Interviewer: The target is a cupin domain-containing protein: MKHVVVKSAQAQPREYMGVRFELLATGSRSMVTKMLFETKNKVPVHRHPNEQSSYVISGRYQLKVDGQTYELAAGDSYSVQADTDHAIDVSEAGQTIDVFAPPREDFR

The starting minibinder has 65 residues: GMSPEERRLYREYRRGLPAISRLYRDLTEEEKERVHELLLIGSQGDMAARVRATREIMEMIRASR

Modelled complex:
Amino acid sequence: MKHVVVKSAQAQPREYMGVRFELLATGSRSMVTKMLFETKNKVPVHRHPNEQSSYVISGRYQLKVDGQTYELAAGDSYSVQADTDHAIDVSEAGQTIDVFAPPREDFR
Amino acid sequence: GMSPEERRLYREYRRGLPAISRLYRDLTEEEKERVHELLLIGSQGDMAARVRATREIMEMIRASR
């Protein structure tokens, strides 16, 4: 695989647990998505084998991991290691860029 | 690493979440709250408890349809 470019018009719409998202560039070792959160959205506690790194474009969220709750707002970022339970609540609608390593096969 | 039984349970858990996700949009608000509650309960136990949570969720969905 050489290089992958996904223009914004080529983003593929997806949904997970009622949260709409766009599948963006996927390489051999990582996958980029853009989450489109609404205030009614709530990501239930779950785990997956993929490390998840995220950058908050807009909105306000509560990341719950390892018994802790972290308030997130625009410009904040986090990384949750593989196979770690985590959940997300939304207090203000917005968008995040989420990166999964390796790519999440369930999002293809 | 994981025992053979743990690997089987992990695979079932990993399949169960996408299965629930595919049906999630059609759930009532009460059913969505129950999904979150059951997944939380499962997360407090071992992999068998997590799998039981996903099975219970799917059973709830089927029973209401």
């Amino acid at each position: 695989m050489k290089h992958v470019v996904v223009k914004s018009a080529q983003a593929q719409p997806r949904e997970y647990m009622g949260v709409r998202f766009e599948l963006l560039a996927t390489g051999s070792r990582s996958m980029v998505t853009k989450m489109l959160f609404e205030t009614k959205n709530k990501v239930p506690v779950h785990r997956h084998p993929n490390e998840q790194s995220s950058y908050v474009i807009s909105g306000r969220y509560q990341l719950k991991v390892d018994g802790q709750t972290y308030e997130l707002a625009a410009g904040d970022s986090y990384s949750v290691q593989a196979d770690t339970d985590h959940a997300i609540d939304v207090s203000e609608a917005g968008q995040t860029i989420d990166v999964f390593a390796p790519p999440r096969e369930d999002f293809r | 690493g994981m025992s053979p039984e743990e690997r089987r349970l992990y695979r079932e858990y990993r399949r169960g979440l996408p299965a629930i996700s595919r049906l999630y949009r059609d759930l009532t608000e009460e059913e969505k709250e129950r999904v979150h509650e059951l997944l939380l309960i499962g997360s407090q136990g071992d992999m068998a408890a997590r799998v039981r949570a996903t099975r219970e969720i799917m059973e709830m969905i089927r029973a209401s349809r």

Where does it sit?

Designer: Its three helices meet target strand residues Glu15 and Tyr16, the adjoining Met17 and Gly18, and loops carrying Lys42 to Pro49, Asp83 and Asp85. However plausible, all structures and binding outcomes here are computed, not measured.

Interviewer: Does Arg14Ala in the binder favour binding or disfavour it?

Designer: The prediction favours it. Helix 1 gives up its contact from Arg14 to target Pro49, but binder Tyr10 now rests against target Arg47 and Asp83, and binder Pro18 against target Asp106. Removing the long side chain may let the helix settle. This mutant becomes the parent, the design that further substitutions build on.

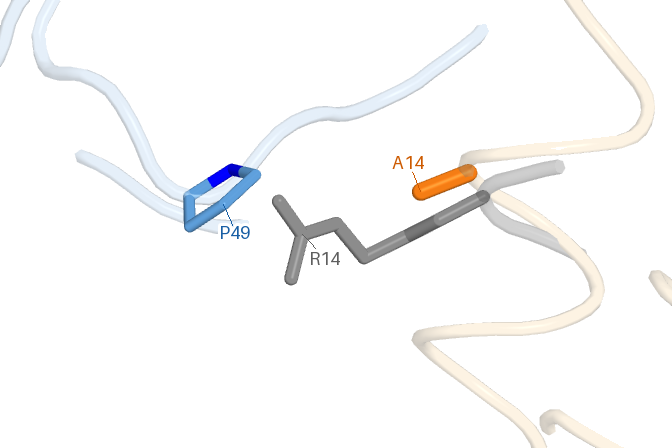
Arg14Ala near target Pro49, with the old side chain gray, the new one orange and target residues blue. Only one of the repeated predictions is pictured each time, with dashes for its possible hydrogen bonds; a bond that most other predictions lack is treated as absent in the text.

Interviewer: Is Ser21Asn + Arg50His neutral for binding?

Designer: No, it is predicted to be highly detrimental, with no reliable bound arrangement. In the parent, Ser21 hydrogen-bonds to the backbone of target Met17, and Arg50 forms a salt bridge with target Asp85. Neither substitution can be blamed individually.

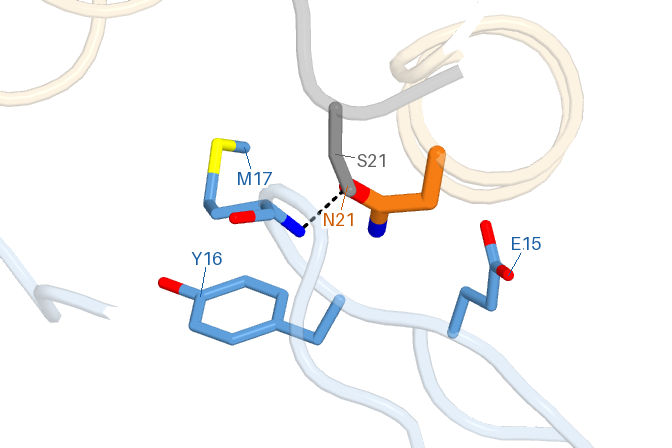
Ser21Asn beside target Glu15, Tyr16 and Met17.

Interviewer: What is the expected outcome of Leu17Phe + Leu40Ile?

Designer: Probably much weaker binding. The parent's leucines touch target His46 and Val45, respectively. A bulkier ring or an earlier branch may fit poorly, though the mutant's placement is too uncertain to tell.

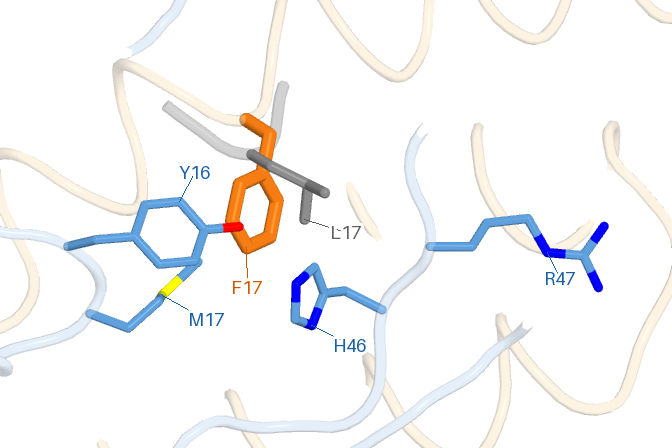
Leu17Phe overlaid on the parent's pose, with target Tyr16, Met17, His46 and Arg47.

Interviewer: Does Ser21Leu leave binding intact?

Designer: No, predicted binding suffers badly, and no convincing complex emerges. The serine lies against target Tyr16 and Met17. Leucine cannot reproduce its side-chain hydrogen bond and may crowd the target backbone.

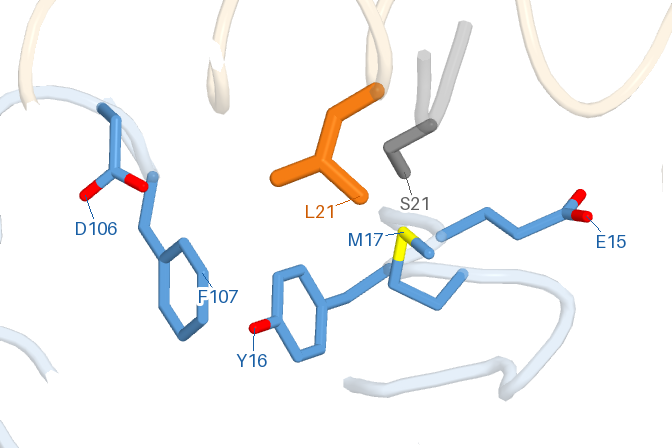
Ser21Leu among target Glu15, Tyr16, Met17, Asp106 and Phe107.

Interviewer: Where does Arg25Tyr stand relative to the parent?

Designer: Behind it in predicted binding. The binder's arginine sits near the similarly charged target Arg20, whereas tyrosine leans on target Glu15. Losing a positive charge near that glutamate may outweigh any relief from repulsion.

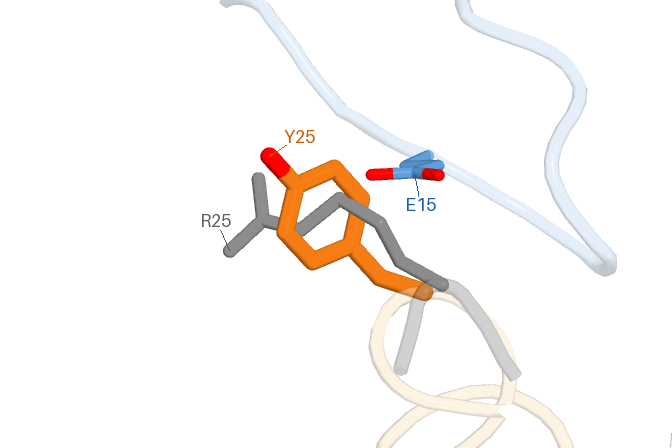
Arg25Tyr beside target Glu15.

Interviewer: Does Tyr13Lys + Leu17Gly + Ile20Met help or hinder binding?

Designer: It hinders predicted binding greatly, leaving the pose unresolved. The parent's Tyr13 hydrogen-bonds to the backbone of target Arg47, while its Leu17 and Ile20 meet target His46 and Met17. That whole face changes at once, and glycine may also loosen helix 1.

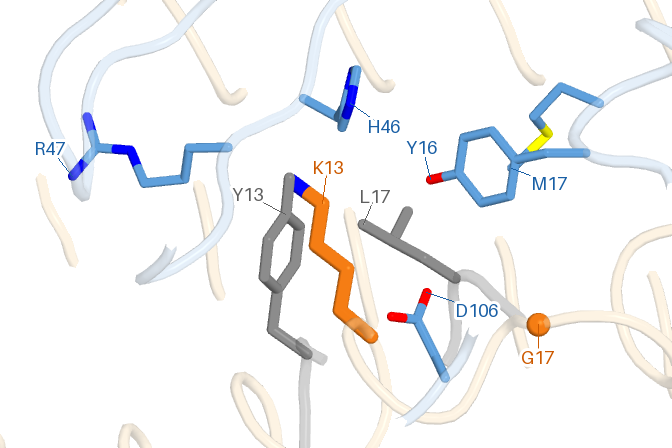
Tyr13Lys + Leu17Gly overlaid on the parent's pose, near target Met17, His46 and Arg47.

Interviewer: Is Ser21Leu + Tyr24Val + Met47Asp a neutral change?

Designer: No, it is modelled as very harmful, without a dependable pose. Ser21Leu already fares badly alone. The binder also loses the Tyr24 ring over target Met17 and Gly18, and a methionine that grazes target Arg47, at unknown additional cost.

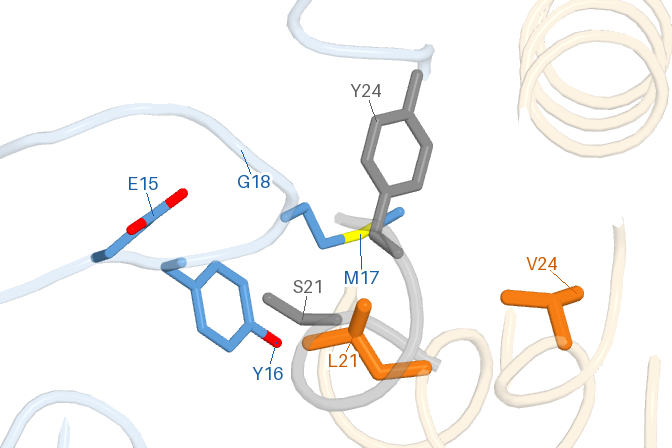
Ser21Leu + Tyr24Val along target Glu15 to Gly18.

Interviewer: What is expected from Ile20Thr + Arg25Lys + Leu39His?

Designer: Probably a steep loss of binding, and the docking is unclear. Binder Ile20 and Leu39 cover target Met17 and Pro44, nonpolar surfaces that may suit polar replacements poorly. Lysine keeps the charge at binder position 25.

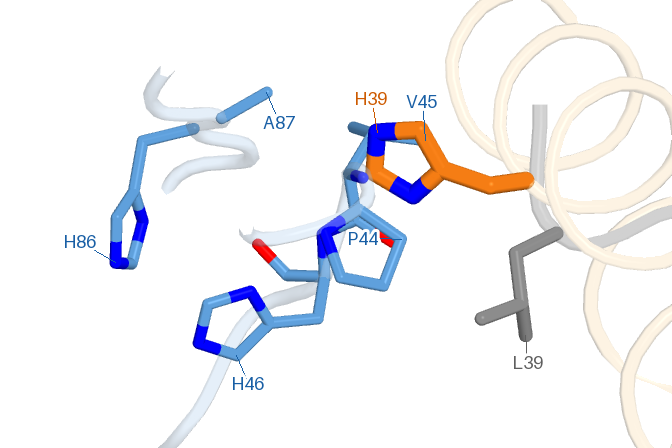
Leu39His overlaid on the parent's pose, near target Pro44, Val45 and His46.

Interviewer: Does Ala14Met + Arg50His + Thr54Val preserve binding?

Designer: Yes, and it improves the prediction. Binder Met14 reaches target His48 and Pro49, where alanine has no lasting contact. On helix 3, Arg50 pairs with target Asp85 but sits near the positive target Arg47; histidine touches and hydrogen-bonds to both, plausibly easing repulsion. Neither residue at binder position 54 holds a target contact, and Leu40 loses its packing against target Val45. The contributions are inseparable, and all three substitutions enter the parent.

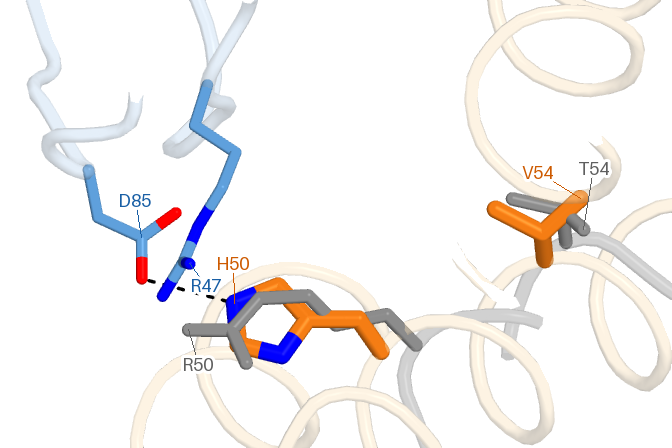
Arg50His + Thr54Val with target Arg47 and Asp85.

Interviewer: Where does Pro18Glu + Ser21Asn stand against that parent?

Designer: Ahead in predicted binding, so both carry forward. Binder Asn21 keeps the backbone hydrogen bond to target Met17 and also bonds to the Glu15 backbone, while binder Tyr10 gains contact with target Pro49. Glu18, like the proline, touches target Asp106, despite their matching charges; removing proline may benefit the helix. Ser21Asn + Arg50His, so poor earlier, is now accommodated, suggesting that the surrounding substitutions matter.

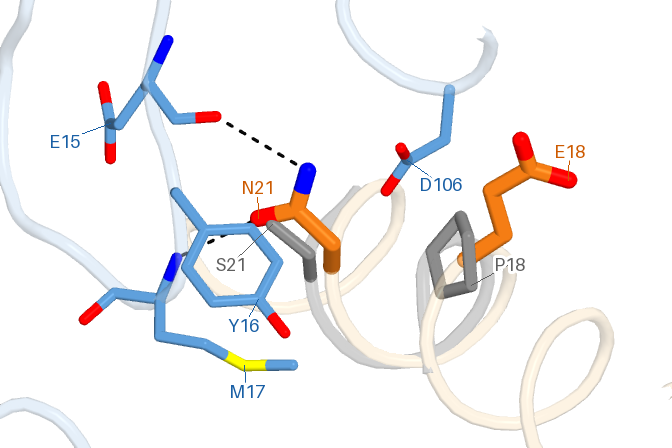
Pro18Glu + Ser21Asn with target Glu15, Tyr16, Met17 and Asp106.

Interviewer: Does Arg25His + Leu39Lys + His50Tyr favour binding or disfavour it?

Designer: The prediction strongly disfavours it and offers no trustworthy pose. In this parent, Arg25 forms a salt bridge with target Glu15. The substitutions put that at risk, along with packing at target Pro44 and hydrogen bonds to target Arg47 and Asp85.

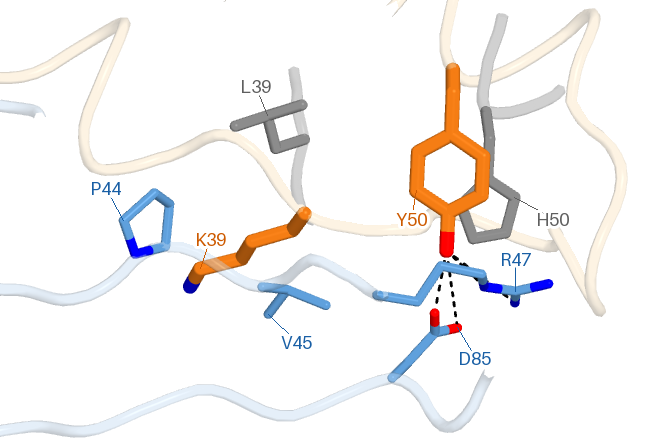
Leu39Lys + His50Tyr with target Pro44, Val45, Arg47 and Asp85.

Interviewer: Is Tyr24Arg neutral?

Designer: No, computed binding falls sharply. Arginine still contacts target Met17 and Gly18, but binder Asn21 and Arg25 lose their bonds to target Glu15, and Tyr10 leaves target Pro49. The aromatic ring may keep helix 1 aligned.

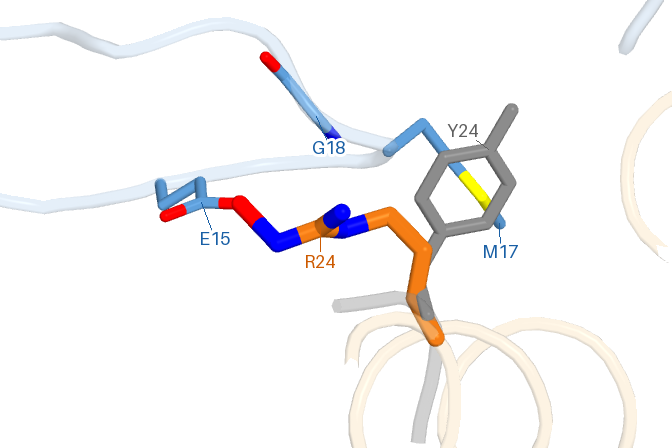
Tyr24Arg beside target Glu15, Met17 and Gly18.

Interviewer: What is the expected result of Arg25Tyr + Leu40Arg?

Designer: Probably greatly diminished binding. Tyrosine replaces the salt bridge to target Glu15 with simple packing. Binder position 40 only brushes target Val45 either way, so the contacts do not reveal its share.

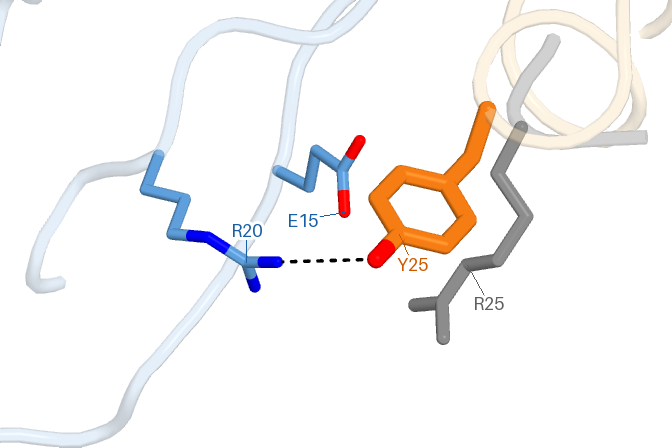
Arg25Tyr with target Glu15 and Arg20.

Interviewer: Does Ile20Arg + Arg25Leu + Leu39Tyr leave binding intact?

Designer: No, modelled binding is severely impaired, with no settled placement. Possible causes are a charge beside target Met17, the missing salt bridge to target Glu15, and extra bulk against target Pro44.

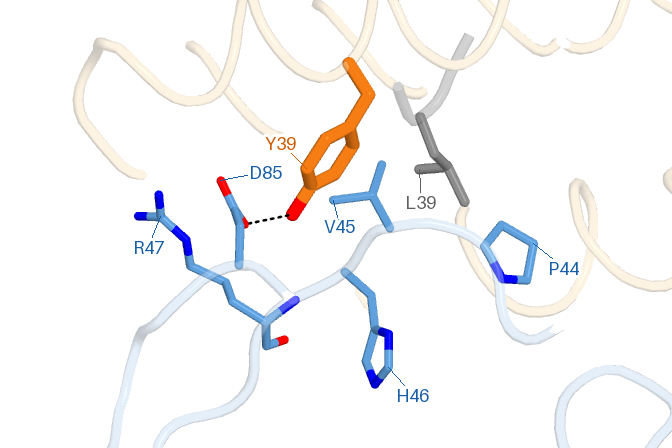
Leu39Tyr near target Pro44 to Arg47 and Asp85.

Interviewer: How does Tyr10Leu + Asn21Asp + Leu39Val compare with the parent?

Designer: It is predicted to fall far behind. Binder Leu10 touches only target Pro49, losing tyrosine's hydrogen bonds to target Asp83 and the His48 backbone. Asp21 retains the bond to target Met17 but not Glu15, perhaps because it lacks asparagine's hydrogen-bond donor. Val39 meets target Val45 instead of Pro44. New contacts from binder Met2 and Met47 to target Asp83 and Arg47 apparently cannot compensate.

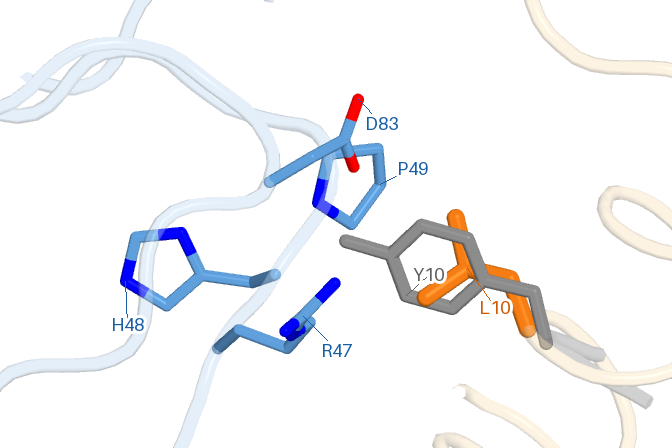
Tyr10Leu among target Arg47, His48, Pro49 and Asp83.

Interviewer: Does Arg25Lys help binding or hurt it?

Designer: Neither, it seems from the prediction, and the parent keeps arginine. Lysine makes no persistent target contact, so the salt bridge to target Glu15 looks dispensable, perhaps provided a positive charge stays nearby.

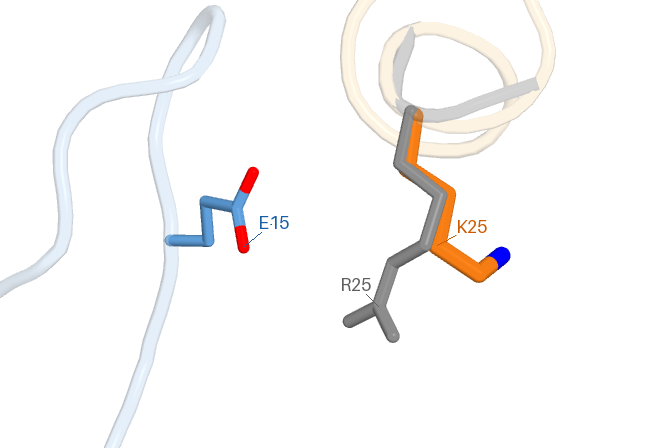
Arg25Lys near target Glu15.

Interviewer: Is Ile20Val + Ser43Tyr neutral for binding?

Designer: No, it is predicted to be very damaging. Binder position 20 still meets target Met17, and position 43 still meets target Val45 and Asp85, so the contacts leave the loss unexplained.

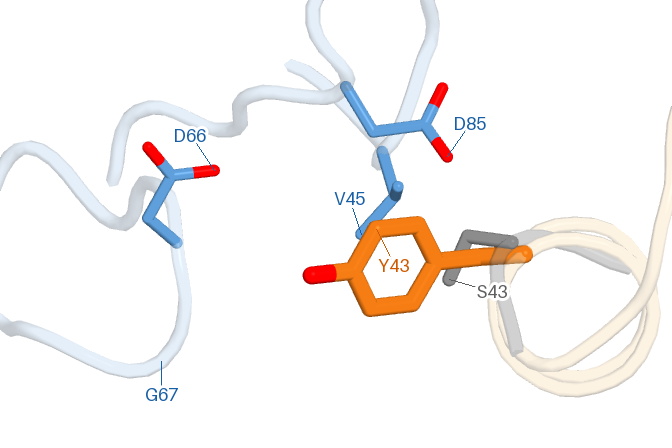
Ser43Tyr with target Val45, Asp66, Gly67 and Asp85.

Interviewer: Which design comes out best overall?

Designer: The one carrying Arg14Met + Pro18Glu + Ser21Asn + Arg50His + Thr54Val, which has a confidently modelled interface and far better predicted binding than the start: GMSPEERRLYREYMRGLEAINRLYRDLTEEEKERVHELLLIGSQGDMAAHVRAVREIMEMIRASR

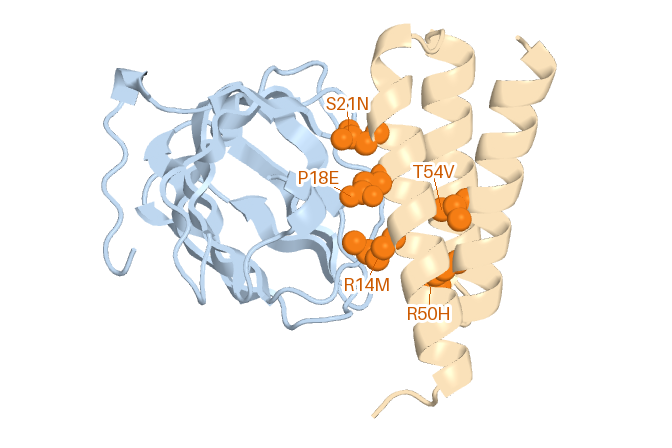
The final complex, with the target pale blue, the binder pale orange and side chains that differ from the start as orange spheres.

Interviewer: What does this target want from a binder?

Designer: The predictions favour a helix 1 that combines packing with hydrogen bonds to the target backbone. Binder Tyr10, Tyr13 and Met14 engage target Arg47 to Pro49, while nonpolar Ile20, hydrogen-bonding Asn21 and aromatic Tyr24 cover target Glu15 to Gly18. Binder position 25 does best with arginine or lysine. On the other helices, the favoured design places His36 and Leu39 against target Pro44, a small Ser43 against target Val45, and His50 across target Arg47 and Asp85.

The clearest things to avoid in the binder are leucine at 21, arginine at 24 and tyrosine at 25. Replacing Leu17, Ile20 or Leu39, or enlarging Ser43, also looks risky, though that evidence comes only from combined substitutions.